# Minibinder variants against acyl-coenzyme A thioesterase 13

The target was acyl-coenzyme A thioesterase 13 from Mesangiospermae.

Target sequence: MDDSKIQESRRSLEGKSKGTMGTAVETSSSEGLQILQAHQGFFRCHFVVPDHLLDQHGNWHAGAIATLIDIVGAAAVYSIAGHAQASVDFTVSFFSTAKFQEEIEIEAKVVGGQGNLIAFVVEIIRKSSGELIAIGKQWTTTKPQARSSRL

Starting binder sequence: MSVNEVVFAIIEKLPQELSKSDSDKTLTDSFVMILPDDPTMYAKVFIEKDETKKGGKGIQTFSIKYIYKPVN

This is the structural model for those sequences.
Amino acid sequence: MDDSKIQESRRSLEGKSKGTMGTAVETSSSEGLQILQAHQGFFRCHFVVPDHLLDQHGNWHAGAIATLIDIVGAAAVYSIAGHAQASVDFTVSFFSTAKFQEEIEIEAKVVGGQGNLIAFVVEIIRKSSGELIAIGKQWTTTKPQARSSRL
Amino acid sequence: MSVNEVVFAIIEKLPQELSKSDSDKTLTDSFVMILPDDPTMYAKVFIEKDETKKGGKGIQTFSIKYIYKPVN
């Protein structure tokens, strides 16, 4: 039961990274993403910053960082809920940058739940030093009924 | 536009929106975005940049509230 939700979530995240699911922005931002660990409510991933995601200053683009936070966090939520959820809010704080070929660790955890609400936190960490690059938080909820799965 | 495309669009606009202010203080702004692919919702966006941090690269935070309109 719980293993099947984790495997479905893993497959969904892999599909986004490989372009078989999700949007072009999600695929571009996550190409090469490796899932190191996946448990109920928890994902840890490894990522190497590619050259196509650099901004004009040679830094890993903040939009790509935020996209990774969103999709890896969503995978952690999916592993509990058994389906994709709609976003209620999304907050990201950036503390540092990263350059081409830097190795990144991404750790996503479900940190709360109340009724149909599930919250996640994701940390983006420079592997070489343990420095926090960014942190994101999001509350999610059960998608609006039957009328659509728009998200 | 998906949720991730909204986030990416917000980030693309950040430097332009925040560069118009006095560089010696914390900058805040807010705006609304409509999602063309889902007219039943919109995003209320809040942006903050603290320019007092060493090196001129202050902490940059955004927050989004997703608002779903009631069904008629």

All structures and all effects of sequence changes were computed predictions, not measurements.

## The pairing strand and nearby helix positions

Round 1 replaced binder S with N at position 63, a predicted regression from the starting design, which remained the incumbent. On the binder's third strand, S63 had hydrogen bonded to target T91. Asparagine can make similar bonds, but the variant could not be placed reliably, leaving the cause unclear.

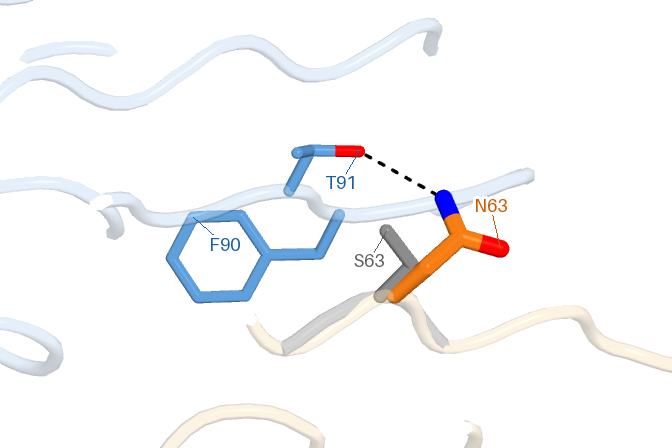
S to N at position 63 beside target F90 and T91, with the old side chain gray, the new one orange and target residues blue. Each close-up shows one of several predicted models, with close polar atoms joined by dashes; some don't hold up in repeat predictions, and the text doesn't count them.

Round 2 tried S to P at position 63, which according to the structural model decreased binding. No dependable complex emerged. Proline lacks the hydroxyl that had bonded to target T91, and may also have distorted a strand that paired with the target's backbone.

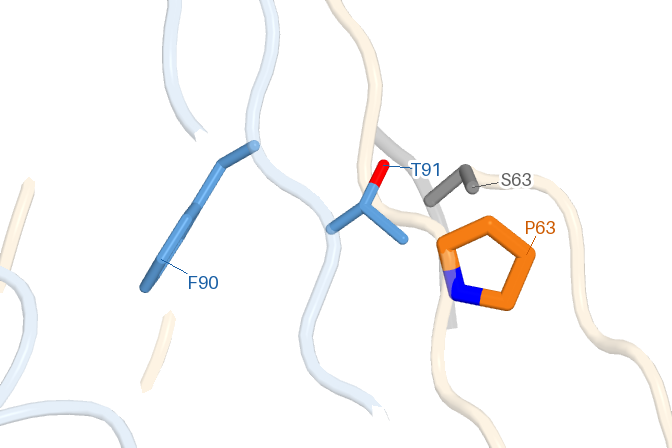
S to P at position 63, with target F90 and T91.

Round 3 combined Q to V at position 60, I to H at position 64 and Y to F at position 68. The complex was predicted to hold less tightly than the incumbent's, and its geometry was uncertain. These third-strand residues had bonded to the backbone of target F94, F90 and S87, respectively. Binder I64 had also rested against F90, where a more polar histidine may fit poorly, but no replacement could be blamed individually.

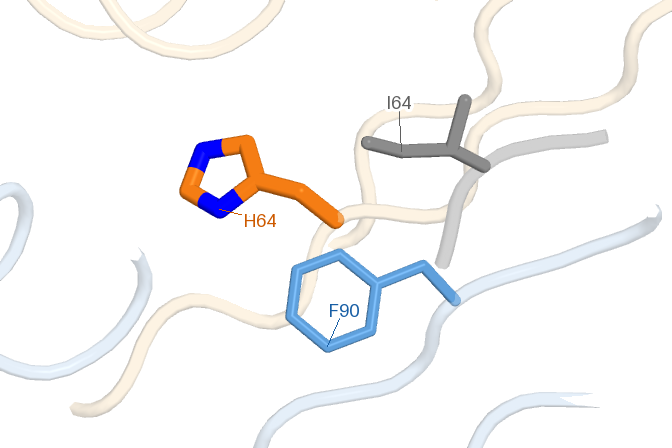
I to H at position 64, overlaid on the earlier design's pose beside target F90.

In round 4, P to S at position 15 was set against the incumbent, and predicted binding was indistinguishable. Neither residue made lasting contact with the target from this site in the binder's helix, and proline stayed.

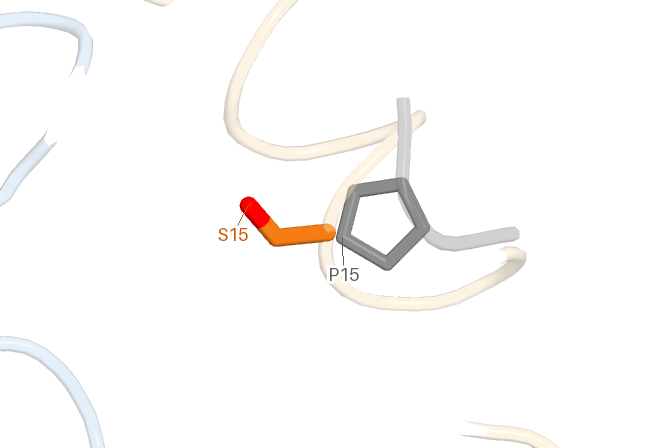
P to S at position 15, with no target residue near enough to draw.

Round 5 made Q to V at position 60, T to H at position 61 and S to W at position 63. The mutant was expected to bind less avidly than the incumbent and had no trustworthy placement. Binder Q60 had paired with target F94 through the backbone, while T61 and S63 had bonded to target S93 and T91. Bulky rings may suit these small polar partners poorly, though the effects were not separated.

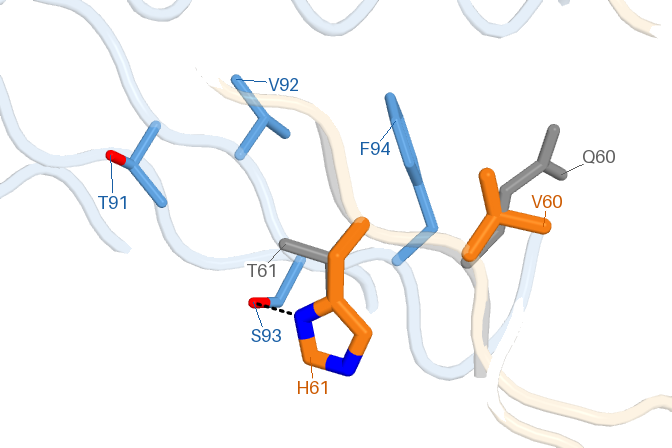
Q to V at position 60 and T to H at position 61, along target T91 to F94.

Round 6 brought V to L at position 3, D to E at position 38 and F to S at position 62. According to the prediction, this variant bound worse than the incumbent, with its position unresolved. In the binder, helix residue V3 had only grazed target D70 and S87, and loop residue D38 had no regular partner. F62 had nestled among target A66, F90, V92 and F94, making the loss of its hydrophobic ring a plausible but unproven cause.

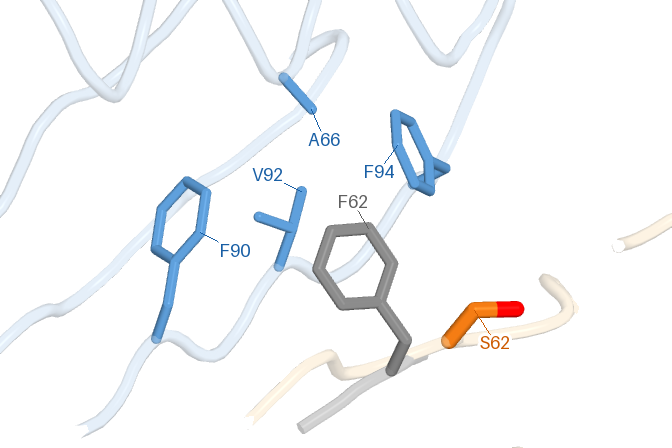
F to S at position 62, overlaid on the earlier design's pose among target A66, F90, V92 and F94.

Round 7, G to S at position 58, was a predicted improvement and became the incumbent. Glycine had made no consistent contact from this end of the third strand, and serine only brushed target F94. Elsewhere, binder N4 gained a hydrogen bond to target D70, and binder Y68 settled against target A86 and S87. Binder I11 lost packing with target H61, as did binder F62 with target A66 and F90. Serine may have acted indirectly by making the strand less flexible.

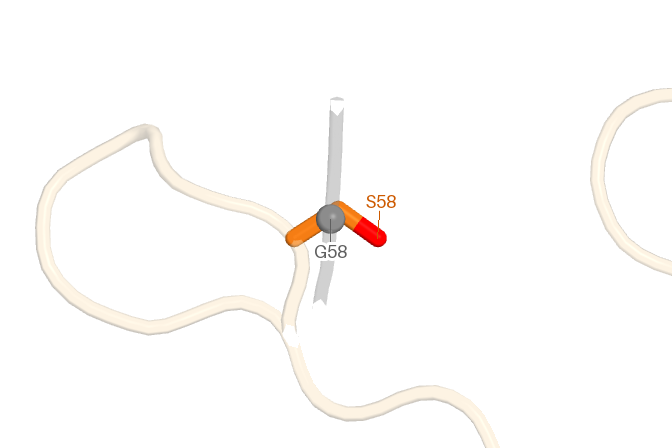
G to S at position 58, with no target residue within drawing range.

## The helix face

Round 8 made E to D at position 5, which according to the model left binding essentially unaffected and was not kept. Binder E5 had leaned on target V25. The shorter aspartate scarcely reached it, suggesting that this packing mattered little.

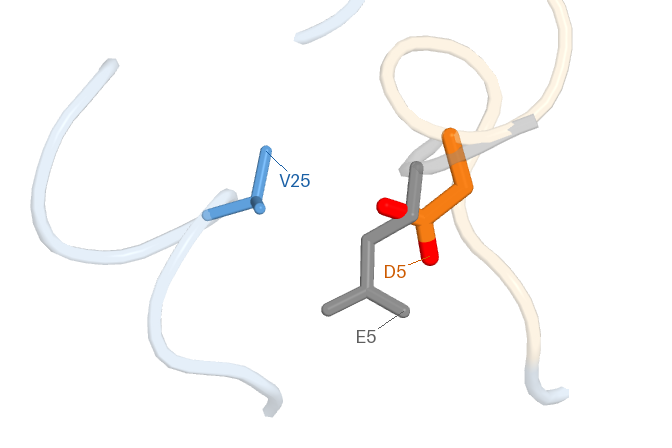
E to D at position 5, with target V25.

Round 9 combined V to F at position 7, F to A at position 8 and I to R at position 59. The complex was predicted to be far weaker than the incumbent's, and no reliable arrangement was found. Binder V7 had contacted target F90, F8 had covered target H61, G63 and A64, and strand residue I59 had met target F95. Crowding at position 7, a gap at 8 and a charge at 59 could each have disrupted this largely nonpolar packing.

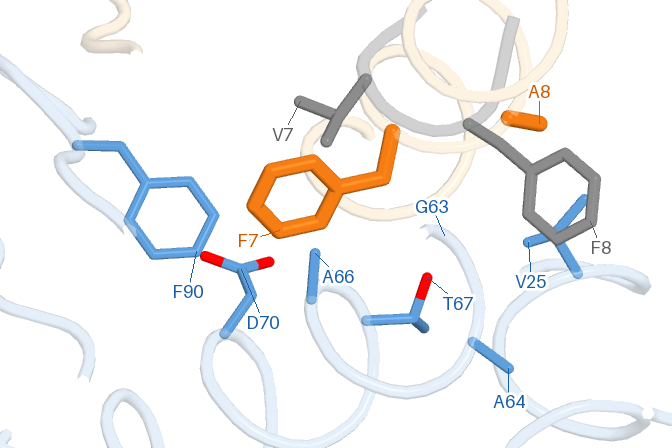
F to A at position 8 and V to F at position 7, overlaid on the earlier design's pose near target V25, G63, A64 and F90.

In round 10, N to L at position 4 was compared with the incumbent, and computed binding was about equal. Binder N4 had hydrogen bonded to target E26 and D70 and lain against T67. Leucine packed against all three, apparently making up for the lost bonds, but was not carried forward.

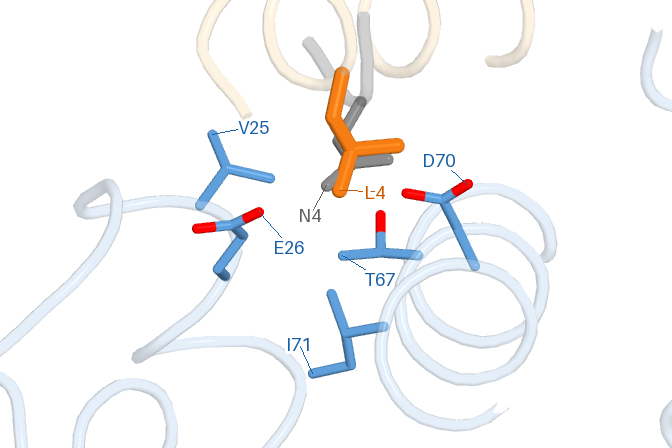
N to L at position 4, with target E26, T67 and D70.

## Contacts around target F94 and V25

Round 11 tried F to I at position 62, and the mutant was expected to bind less avidly than the incumbent. The backbone bond to target V92 survived, but packing against target F94 disappeared, as did that of binder Y68 against target A86 and S87. Renewed contacts from binder I11 to target H61 and binder S63 to target T91 did not compensate. Hydrophobicity alone seemed insufficient without the ring's reach.

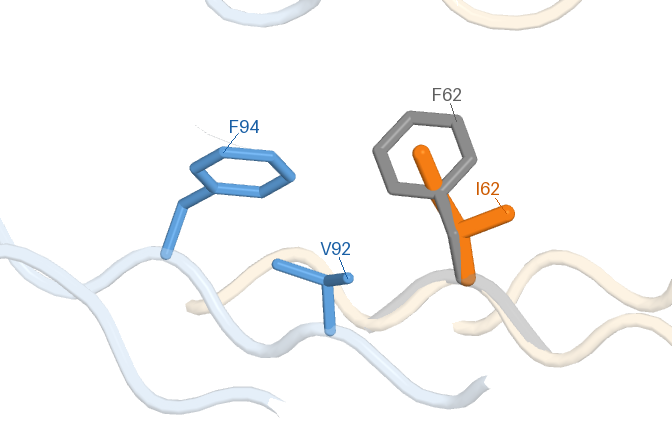
F to I at position 62, with target V92 and F94.

Round 12 made E to R at position 5, and according to the prediction the variant bound worse than the incumbent. Arginine lost the contact with target V25 and found no stable substitute. Binder N4 also let go of target T67 and D70, although binder V3 gained packing with D70. Since aspartate had been tolerated, the reversed charge or longer side chain may have shifted the helix.

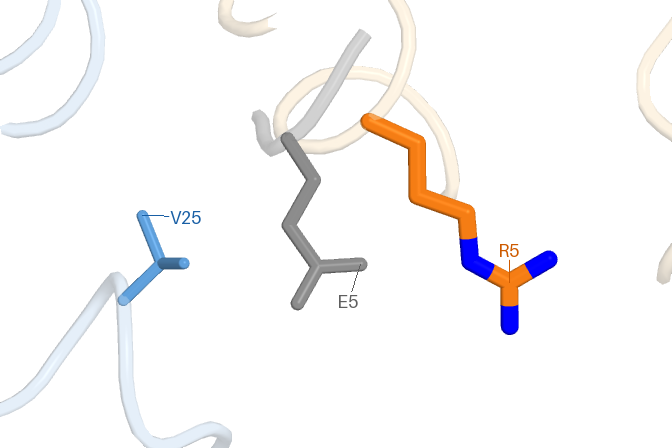
E to R at position 5, with target V25.

Round 13, Q to F at position 60, gave no appreciable predicted change from the incumbent and was not retained. Phenylalanine kept the backbone bond to target F94 and added packing there. This and other gains may have been offset by the packing lost between binder E5 and target V25, and between binder Y68 and target A86 and S87.

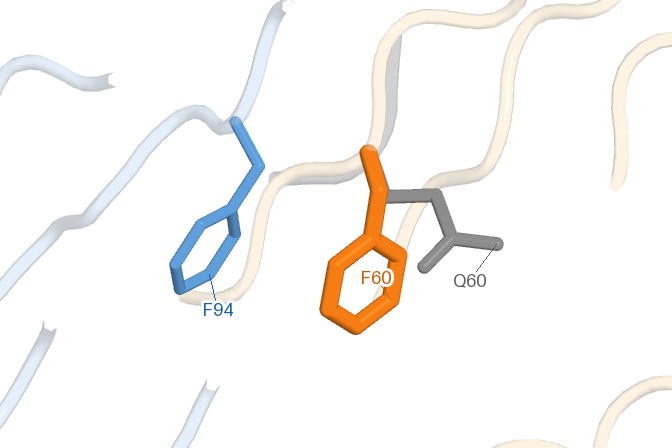
Q to F at position 60, with target F94.

## The helix and sheet together

Round 14 joined P to S at position 15, K to A at position 49 and S to N at position 63. According to the structural model, the combination greatly increased binding, and it became the incumbent. Binder N63 hydrogen bonded to target T91, which S63 had by then only skimmed. S15 lightly touched target A62, while position 49, on the binder's second strand, still had no steady partner.

The helix contacts also shifted. Binder N4 gained a bond to target S87 but left T67, binder E5 bonded to target T23, and binder F8 traded target H61 and G63 for A66. On the starting design, the position 15 replacement alone had been neutral and the position 63 replacement unfavorable, while the one at 49 was never isolated. The gain therefore could not be assigned to any one of them.

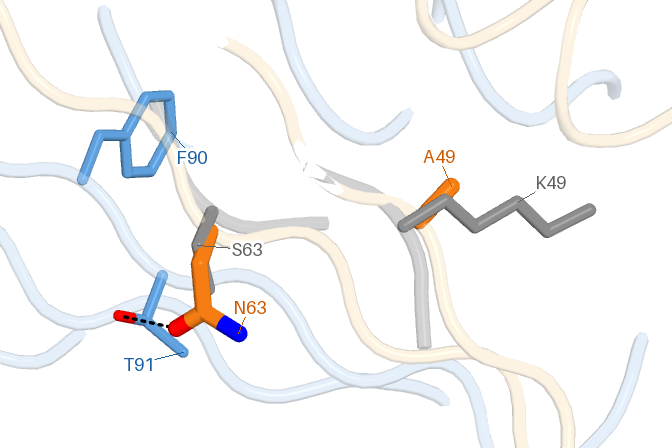
S to N at position 63 and K to A at position 49, with target F90 and T91.

Round 15 repeated E to D at position 5, and the complex was predicted to hold about as tightly as the incumbent's, so glutamate stayed. Aspartate preserved the hydrogen bond to target T23 and the packing with T23 and V25. Its charge lay near the like charge of target E26, without evident net cost.

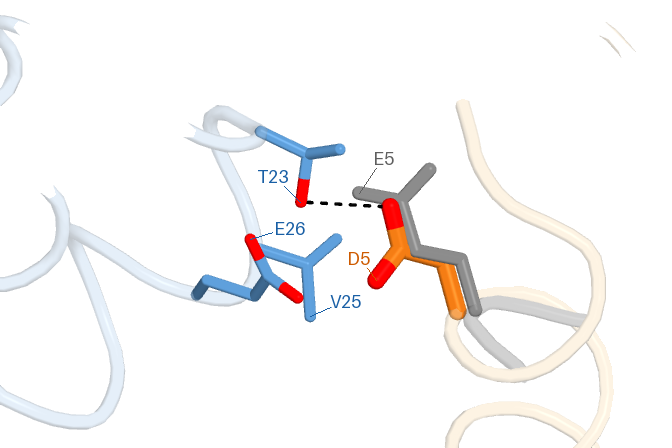
E to D at position 5, with target T23, V25 and E26.

Round 16 set E to Y at position 12, M to I at position 41 and T to S at position 61 against the incumbent. Predicted binding was indistinguishable, and none was kept. On the binder's helix, Y12 retained contact with target H61 and added D55. On the second strand, I41 lost methionine's packing with target P144, Q145 and A146. Binder S61 preserved the bond to target S93, while binder N63 went from bonding with target T91 to resting against it. Gains and losses may have cancelled.

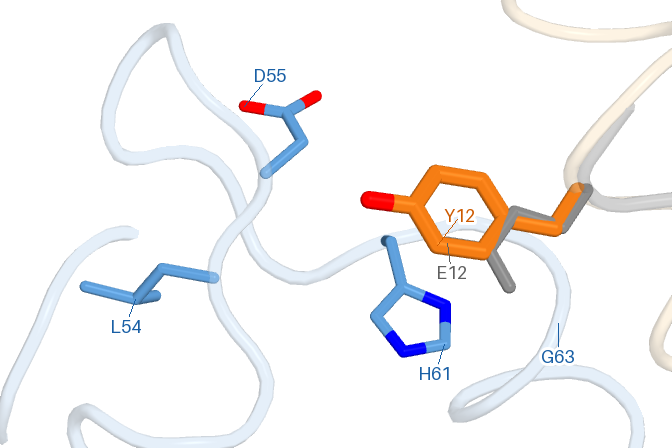
E to Y at position 12, with target L54, D55, H61 and G63.

## The whole interface

The best design came from round 14 and was predicted to bind far better than the start, with a confidently modelled interface. It carried P to S at position 15, K to A at position 49, G to S at position 58 and S to N at position 63.

Final binder sequence: MSVNEVVFAIIEKLSQELSKSDSDKTLTDSFVMILPDDPTMYAKVFIEADETKKGGKSIQTFNIKYIYKPVN

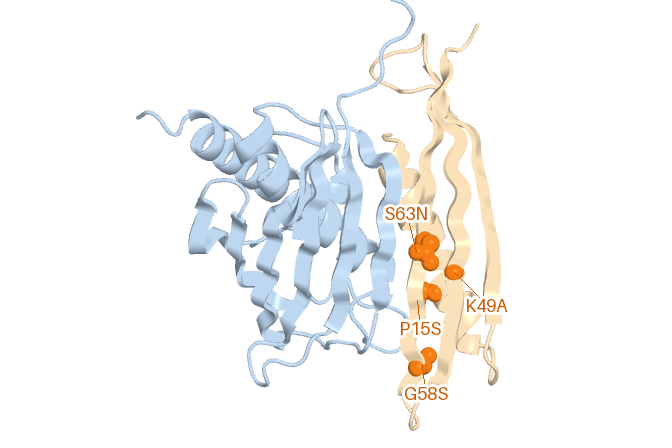
The final complex, with the target pale blue, the binder pale orange and side chains that differ from the start as orange spheres.

The predictions favored a binder strand whose positions 60, 62, 64 and 66 paired with the backbone of target F94, V92, F90 and V88. Hydrophobic or aromatic side chains at binder positions 59, 62, 64, 66 and 68 supplied packing, with the clearest evidence for phenylalanine at 62. Small polar residues at 61 and 63 met target S93 and T91, and serine was preferred to glycine at 58. Binder D37 and K65 formed salt bridges with target K143 and D89, though neither was varied.

On the binder's helix, the favored design used hydrophobic F8 and I11 against the target surface around A62, A66, F90 and F94. Position 4 accepted asparagine or leucine, and position 5 either acidic residue. The replacements at 15, 49 and 63 were favored as a set. The predictions argued against arginine at 5, isoleucine at 62 and proline at 63 and, less directly, against combinations that put bulky rings at 61 and 63 or disturbed the nonpolar packing at 7, 8, 59 and 64.